User: The target is a bacterial serine O-acetyltransferase, possibly just one domain of it: MGKNCMIGTQVTVGGKSGHFEVPVIGDNVYLATGAKILGPIKIGNNVIVGANAVVIKDVPDNCVVAGIPAKIIKKN

The starting binder is an antibody Fv: VH: EVQLLQSGAELVRPGALVKLSCKASGFSINDVFLHWVKQRPEQGLEWFGWIIAEYGTKIYDPKFQGKASITADTSSNTAYLQLSSLTSEDTAVYYCAGVDIEDDTDVYWGQGTSVTVSS VL: DVLMTQTPLSLPVSLGDQASISCRSSQSFLEYFEGNFLEWYLQKPGQSPKLLIYKGSERASGVPDRFSGSGSGTDFTLKISRVEAEDLGVYYCFQSLQLPLTFGGGTKLEIK

Predicted complex (target, then binder):
């Protein structure tokens, strides 16, 4: 996990069972309450993950993702 | 060919417990968000939970906690729905639906399982 | 819960008519999101639901171009430019942004 990240309550960050490749999270990332970051994925820098979002794919730098499954909803 | 095959109709008494199955064919159950949807007779669709079998992650609608138990067995490529303490309110068709993790435009619905709770 | 209110509940049409179905959410889906979490399903008599529209306006594979989705904020619309017999059934909107995930109450498209 990179620098200056903020993590809400009830956030899950985890890798795939049987693989210890965990999510890699960049700098200046906000993980809102209830977000789930699953699998061996990369979250870029300056990303906002919306409440209760389920992120199972890589997220590029400088964006907002939300929903179930998470989708990019805004570029910064 | 890609499909979700659900177990057969159930006629059960109030207070009973039933376990429904949803078997994936042509793809791995690990490749989908697997949702469960209830449809009461002559009524609309009501989502009540999902599971990602690969991670063991599941979420329920709070209204169905204690009523429904969602599980998956990756070795048999099958998801399960257990319903407990059955009442007439539980009489419905229960669907499983798979949304592909990589391509959320690939949505597979099972044929539905009819559960009838009769006193 | 996000309430998805569909109108009308029943929509009688003649074949070849244009049809319009409304879906209104009780909460905005965020002003910078223009329907990315809104889907439309069709359930034909005796069948399981099938995806028609995703992301508010994108047609699923195999869906004819006479189906179109639009809308933003709280108001979303599904239009069918020329109704065919195979289009009859119950249409549901669905939101996948907030837990619990919710369907609209359904709109039955039927012959006059």
């Amino acid at each position: 996990m990179g620098k200056n990240c903020m993590i809400g309550t009830q956030v899950t960050v985890g890798g795939k069972s049987g693989h210890f490749e965990v999510p890699v999270i960049g700098d200046n990332v906000y993980l809102a309450t209830g977000a789930k970051i699953l699998g061996p994925i990369k979250i870029g820098n300056n990303v906002i993950v919306g409440a209760n979002a389920v992120v199972i794919k890589d997220v590029p730098d400088n964006c907002v993702v939300a929903g179930i499954p998470a989708k990019i909803i805004k570029k910064n | 060919e890609v499909q979700l095959l659900q177990s057969g109709a159930e006629l059960v008494r109030p207070g009973a417990l039933v376990k429904l199955s949803c078997k994936a064919s042509g793809f791995s159950i690990n490749d989908v968000f697997l949702h469960w949807v209830k449809q009461r007779p002559e009524q609309g669709l009501e989502w009540f939970g999902w599971i990602i079998a690969e991670y063991g992650t599941k979420i329920y609608d709070p209204k169905f906690q204690g009523k429904a138990s969602i599980t998956a067995d990756t070795s048999s490529n099958t998801a399960y729905l257990q319903l407990s303490s059955l009442t007439s309110e539980d009489t419905a068709v229960y669907y499983c639906a798979g949304v592909d993790i990589e391509d959320d435009t690939d949505v597979y619905w099972g044929q539905g399982t009819s559960v009838t709770v009769s006193s | 819960d996000v309430l998805m209110t569909q109108t009308p509940l029943s929509l009688p049409v003649s074949l070849g008519d244009q049809a319009s179905i409304s879906c209104r959410s009780s909460q905005s889906f965020l002003e910078y999101f223009e329907g990315n979490f809104l889907e439309w399903y069709l359930q034909k008599p005796g069948q399981s639901p099938k995806l028609l529209i995703y992301k508010g306006s994108e047609r699923a594979s195999g869906v004819p171009d006479r189906f179109s989705g639009s809308g933003s904020g709280t108001d979303f619309t599904l239009k069918i430019s020329r109704v065919e017999a195979e289009d009859l059934g119950v249409y549901y909107c669905f939101q996948s942004l907030q837990l619990p995930l919710t369907f609209g109450g359904g709109t039955k498209l039927e012959i006059k």

Where do they meet?

Expert: The heavy chain reaches K16, K36, L38, G39, V54, I56 and K57, the light chain reaches N52, A66, G67, K71, I73 and K74, and both meet the I68–P69 loop. The site mixes hydrophobic side chains with lysines. Unprefixed residues are the target's, H: and L: mark the binder's chains, and numbering is sequential along each chain, not an antibody scheme. All structures and outcomes here are computed, not measured in a lab. Each trial is compared with the baseline, the best design so far.

User: What's the verdict on H:F33W, L:Y32E and L:L97S together?

Expert: Neutral, with predicted binding unchanged. In CDR-H1, the larger tryptophan keeps V54, I56 and P69 and adds I68. But L:E32 gives up the tyrosine's contacts with I73 and K74, L:S97 leaves A66, and H:E54 loses its salt bridge to K16. Gains and losses may cancel, and the starting design remains the baseline.

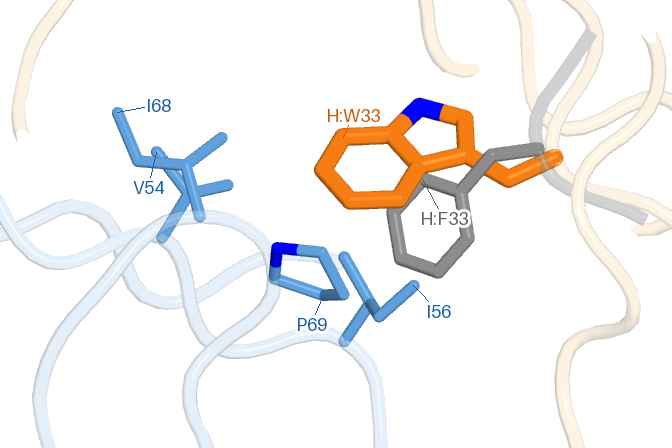
H:F33W near V54, I56, I68 and P69, with the old binder laid onto the new pose, the old side chain gray, the new one orange and target residues blue. Here and below, any dashes link polar atoms that lie close in one sampled model; the text counts only contacts that most of the models share.

User: Tell me what H:D104N, L:L30V and L:K55L do to affinity.

Expert: They lower predicted affinity and are dropped. The variant cannot be placed reliably, so its contacts are unknown. Neutralizing H:D104 in CDR-H3 removes the charge that pairs with K71, which L:K55 also touches, while L:L30 only grazes I73. Disturbing the surroundings of K71 is a plausible cause.

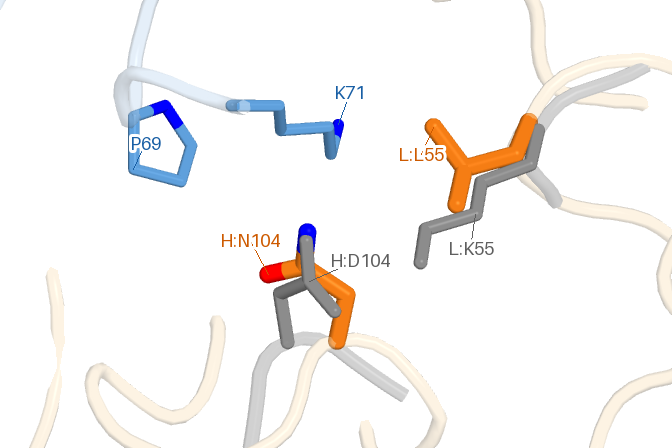
H:D104N and L:K55L near P69 and K71, with the variant laid onto the earlier pose.

User: Would H:T57K, H:I101Y and H:E102Q help or hurt?

Expert: Hurt, in the prediction, and again the pose is uncertain. In the baseline, H:T57 lies against K36 and L38, H:I101 touches I56, and H:E102 has a backbone hydrogen bond with K57. Adding a positive charge and removing a negative one may suit these lysines poorly, though no edit is isolated.

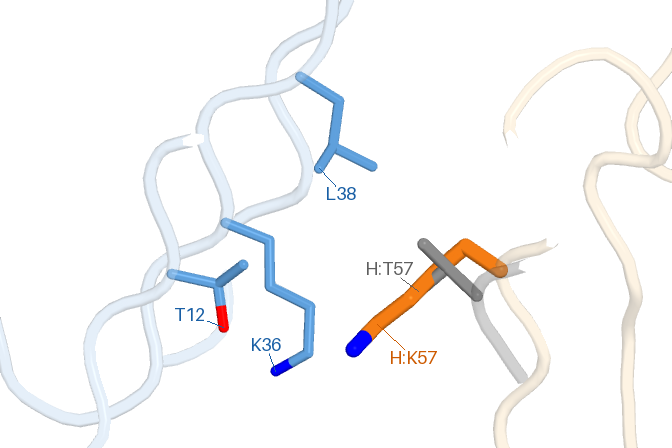
H:T57K with T12, K36 and L38.

User: Does H:Y55D make the binder stickier?

Expert: No, it is predicted to be about equally sticky. This CDR-H2 tyrosine covers K16, L38 and G39. Aspartate gives up L38 and G39 but forms a salt bridge with K16, and the pose shifts, moving H:W50 from V54 and I68 to I56. The new arrangement may compensate for the missing ring. The baseline stays.

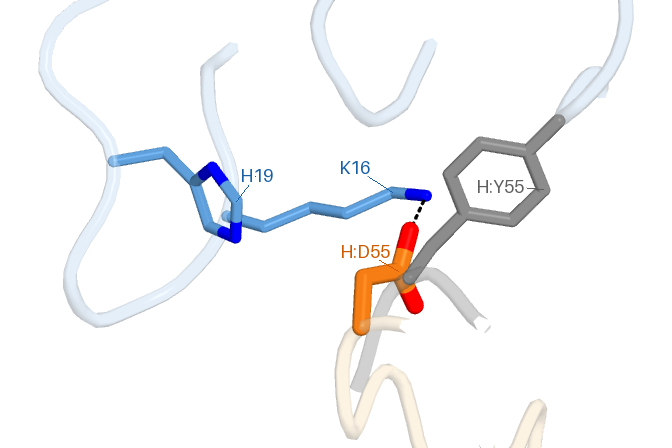
H:Y55D near K16 and H19, with the old binder laid onto the new pose.

User: Is L:S96T tolerated without loss of affinity?

Expert: Yes, and predicted affinity even improves, so it enters the baseline. This CDR-L3 residue makes the same backbone-to-backbone hydrogen bond with I68 before and after, while H:W50 loses touch with I68. The contacts don't explain the gain, though the branched threonine might steady the loop.

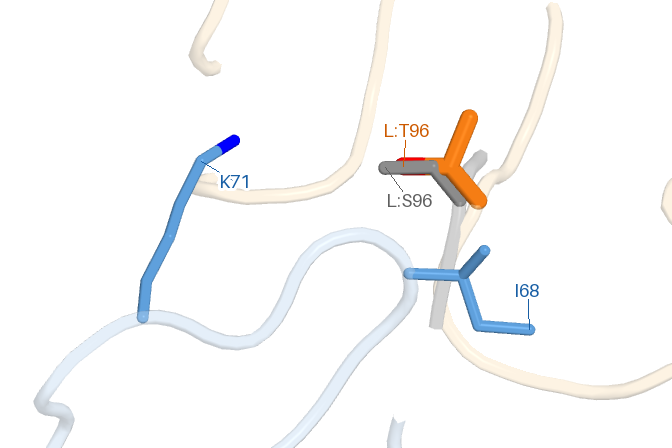
L:S96T with I68 and K71.

User: Would the L:Y32F variant bind less well than the baseline?

Expert: No, about as well in the prediction, and it isn't kept. The CDR-L1 tyrosine now only brushes I73, and phenylalanine has no lasting contact, so the hydroxyl seems dispensable.

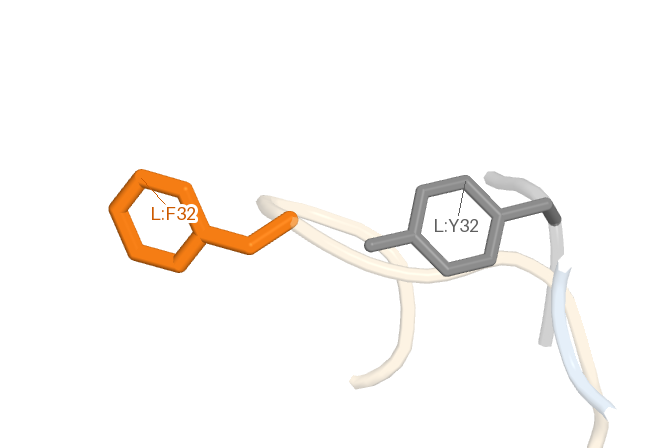
L:Y32F, with the old binder laid onto the new pose and no target residue close enough to draw.

User: What's the verdict on H:T57E?

Expert: Neutral, with no change in predicted binding or in the baseline. Threonine in CDR-H2 touches K36 and L38, whereas glutamate keeps L38 and forms a salt bridge with K36. That pairing may only repay the cost of drawing the charges away from water.

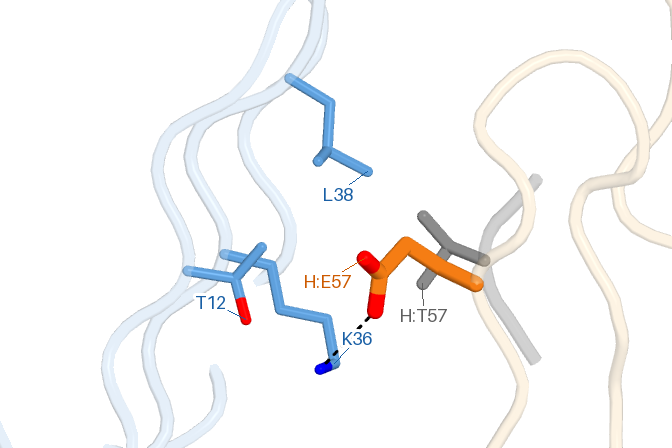
H:T57E with T12, K36 and L38.

User: Tell me what H:F33I, H:E54K and L:Q98H do to affinity.

Expert: They raise predicted affinity, and all three are carried forward. H:I33 keeps P69 but releases V54 and I56. H:K54 loses the glutamate's salt bridge to K16 and backbone bond with S17, and position L:98 has no stable contact either way. Elsewhere, L:L97 gains A66, while H:Y55 leaves K16 and L:N36 loses its hydrogen bond to K71. These mostly lost contacts don't explain the improvement, but the K16 salt bridge looks unnecessary.

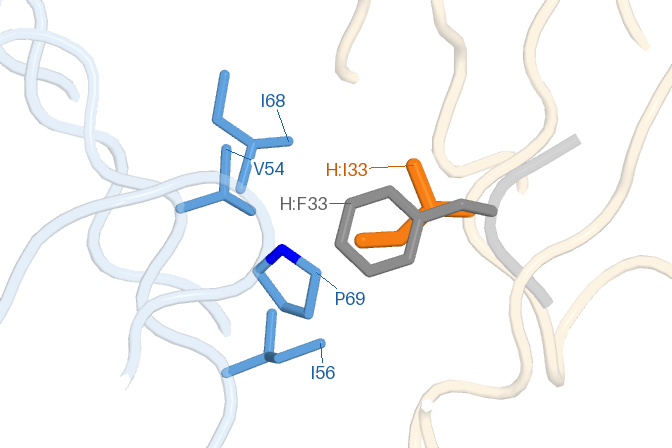
H:F33I with V54, I56, I68 and P69.

User: Would H:Y55I help or hurt?

Expert: Hurt, with a large predicted loss. Isoleucine keeps L38 but not G39. H:W50 and H:T57 also lose K36, and H:E102 loses its bond to K57. A flat ring probably fits over the glycine better than a branched chain does, and unlike aspartate, isoleucine offers no salt bridge in exchange. The tyrosine stays.

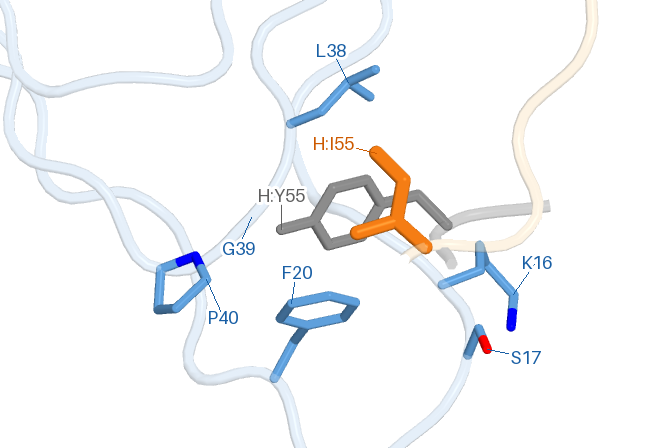
H:Y55I with K16, S17, F20, L38, G39 and P40.

User: Do H:I101Y and L:L99T make it stickier?

Expert: No, less sticky by prediction, so neither is kept. H:Y101 still meets I56, but in CDR-L3 the shorter, more polar L:T99 keeps N52 and loses I68. The H:E102 bond to K57 and the H:D104 contact with P69 also go. Uncovering the hydrophobic I68 may be costly, but either edit could be responsible.

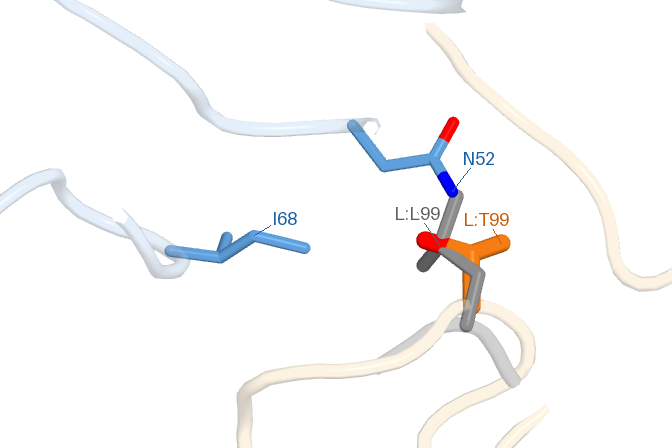
L:L99T with N52 and I68.

User: Is L:F37W tolerated without loss of affinity?

Expert: No, predicted affinity falls, and phenylalanine stays. Both rings sit in CDR-L1 against A66, G67, K71 and I73, so the contacts alone give no reason. The bulkier indole may fit less comfortably in a space that phenylalanine already fills.

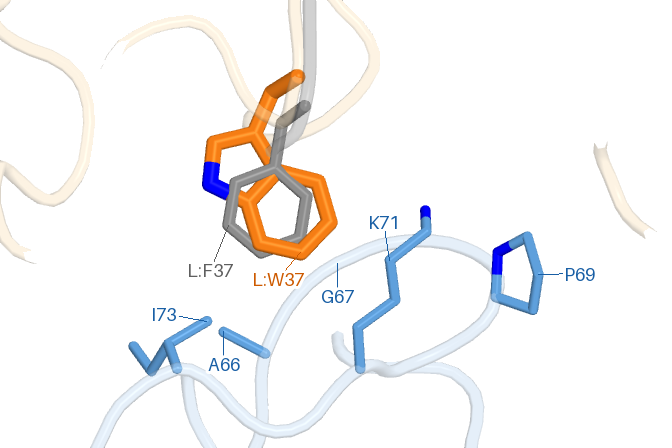
L:F37W with A66, G67, P69, K71 and I73.

User: Would a variant with H:I33V, H:Y55M and H:I101M bind less well?

Expert: Yes, far less well in the prediction, with no dependable pose. The edits alter the residues facing P69, L38 and G39, and I56, respectively, one in each heavy-chain CDR. Losing the H:Y55 ring is a suspect, given the isoleucine result, but the effects can't be separated.

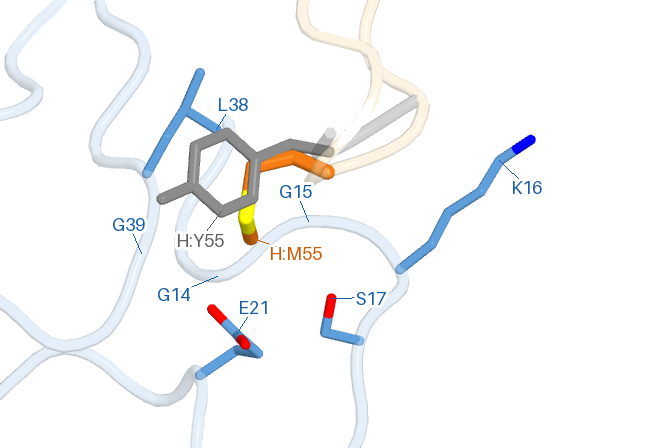
H:Y55M with G14, G15, K16, S17, E21, L38 and G39.

User: What's the verdict on H:T57F, H:I101F and L:N36I?

Expert: Neutral, with predicted binding unchanged, so the baseline stands. H:F57 keeps L38 and trades K36 for T12, while H:W50 and H:I59 also lose K36. H:F101 keeps I56. In CDR-L1, L:I36 rests against K71 and I73, which asparagine only skims. Closer packing there may offset the loss around K36.

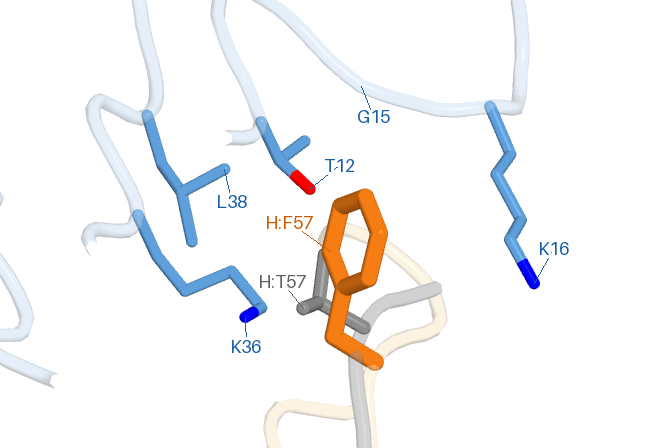
H:T57F with T12, G15, K16, K36 and L38.

User: Tell me what H:I101F alone does to affinity.

Expert: It raises predicted affinity and joins the baseline. The partner of this CDR-H3 residue is still I56, but the broad nonpolar ring plausibly covers it better. This suggests that the other two edits in the previous trial together cancel its benefit.

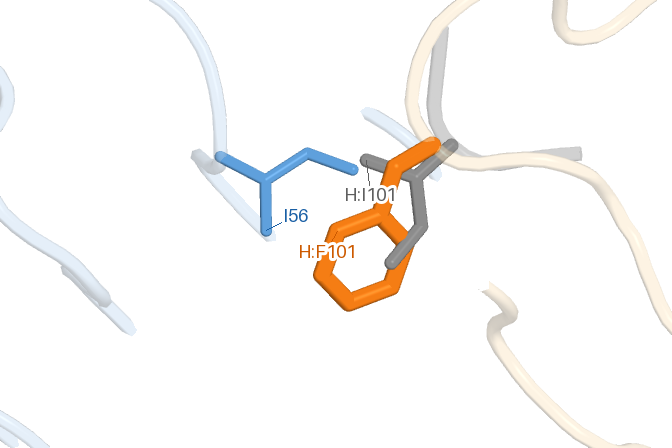
H:I101F with I56.

User: Would H:G56D and H:D106I help or hurt?

Expert: Help, according to the prediction, and both are kept. H:G56 in CDR-H2 only just reaches K16, and aspartate makes no persistent contact. Neither residue at H:106 in CDR-H3 does either. However, H:F101 gains a backbone hydrogen bond with K57, and L:N36 settles against I73. The effect may be indirect, through loop shape, and neither edit can be credited alone.

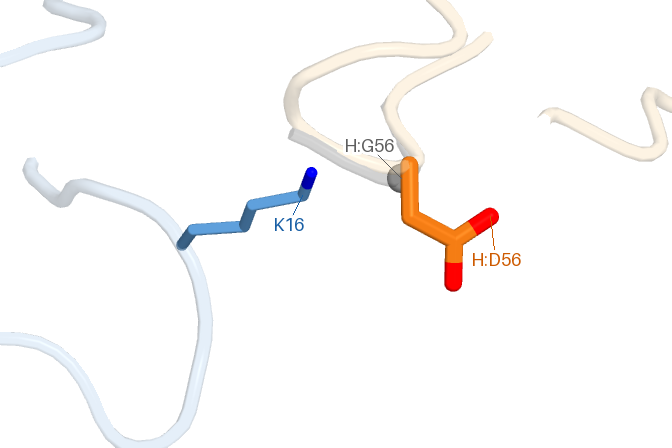
H:G56D with K16.

User: Do H:Y55F, H:F101Y and L:Y32L make it stickier?

Expert: No, it is modelled as less sticky, and the baseline holds. H:F55 keeps L38 and G39 but loses G15. H:Y101 keeps I56 but loses the backbone bond with K57. L:L32 adds only glancing contact with I73 and K74. Either hydroxyl change could matter, and every variant with H:Y101 fares worse, though it never appears alone.

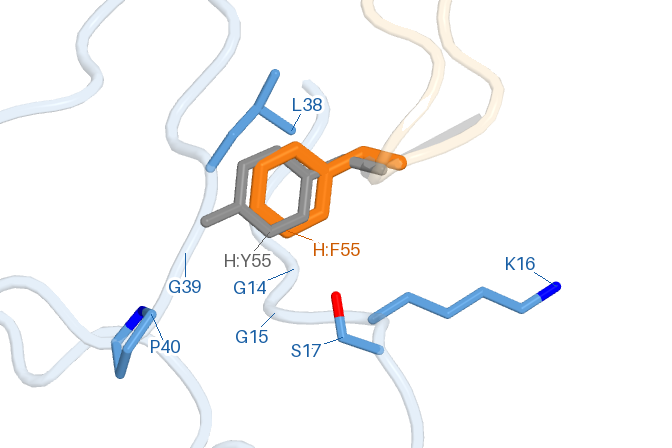
H:Y55F with G14, G15, K16, S17, L38, G39 and P40.

User: Are H:I33F and L:F33Y tolerated without loss of affinity?

Expert: No, predicted affinity drops, and both are discarded. Restoring H:F33 adds V54 and I56 to its P69 contact, L:Y33 in CDR-L1 reaches I73, and H:W50 regains I68. More contact evidently need not mean a better design. The result fits a preference for isoleucine at H:33 without isolating it.

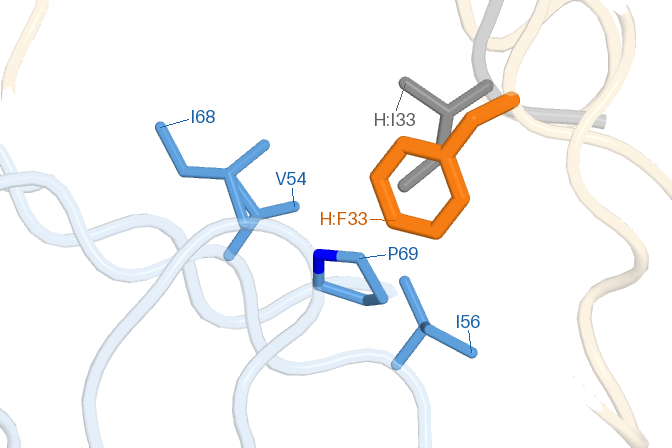
H:I33F with V54, I56, I68 and P69.

User: Would a variant with H:Y55F, H:D104A and L:L97F bind less well?

Expert: Yes, the predicted loss is large, and none is kept. H:F55 again loses G15, and H:A104 keeps P69 but lacks the negative charge. L:F97 moves from A66 to A51 and forms a backbone hydrogen bond with N52. H:I33 gains V54 and I68, but H:F101 and H:E102 lose their bonds to K57, and L:F37 leaves K71. The bulkier CDR-L3 may unseat these contacts, though any of the edits could contribute.

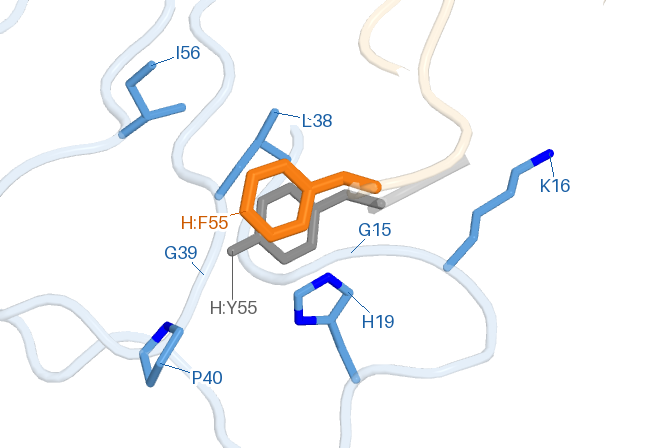
H:Y55F with G15, K16, H19, L38, G39, P40 and I56.

User: Which design is best overall, and what does this target want?

Expert: The best carries H:F33I, H:E54K, H:G56D, H:I101F, H:D106I, L:S96T and L:Q98H. It is predicted to bind far better than the starting design, with a confidently modelled interface.

Its sequence is: VH: EVQLLQSGAELVRPGALVKLSCKASGFSINDVILHWVKQRPEQGLEWFGWIIAKYDTKIYDPKFQGKASITADTSSNTAYLQLSSLTSEDTAVYYCAGVDFEDDTIVYWGQGTSVTVSS VL: DVLMTQTPLSLPVSLGDQASISCRSSQSFLEYFEGNFLEWYLQKPGQSPKLLIYKGSERASGVPDRFSGSGSGTDFTLKISRVEAEDLGVYYCFQTLHLPLTFGGGTKLEIK

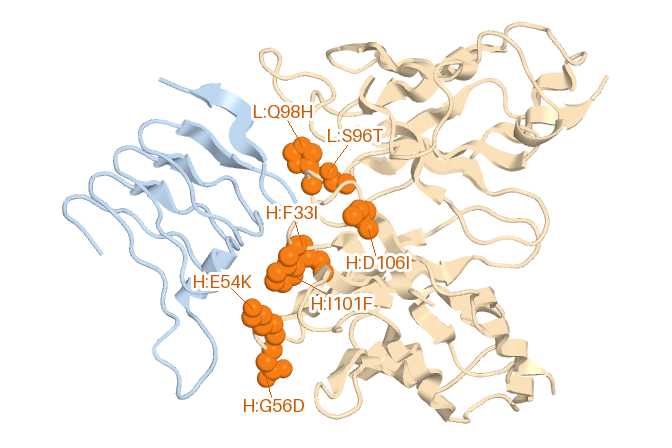
The whole final complex, with the target pale blue, the binder pale orange and side chains that differ from the start as orange spheres.

The predictions favor well-fitted aromatic rings: tyrosine at H:55 over G15, L38 and G39, phenylalanine at H:101 against I56, and phenylalanine at L:37 across A66, G67, K71 and I73. They also favor threonine at L:96, whose backbone bonds to I68. With less direct evidence, they support isoleucine at H:33 beside P69, leucines at L:97 and L:99 for A66 and I68, aspartate at H:104, and the CDR-H3 backbone bonds with K57. H:W50, H:T57 and H:I59 complete the interface around K36.

They argue against isoleucine at H:55, tryptophan at L:37 and, more tentatively, tyrosine at H:101. New salt bridges to K16 or K36 bring no predicted gain, so this lysine-rich site seems to reward close nonpolar fit and backbone hydrogen bonds more than added charge pairs or sheer bulk.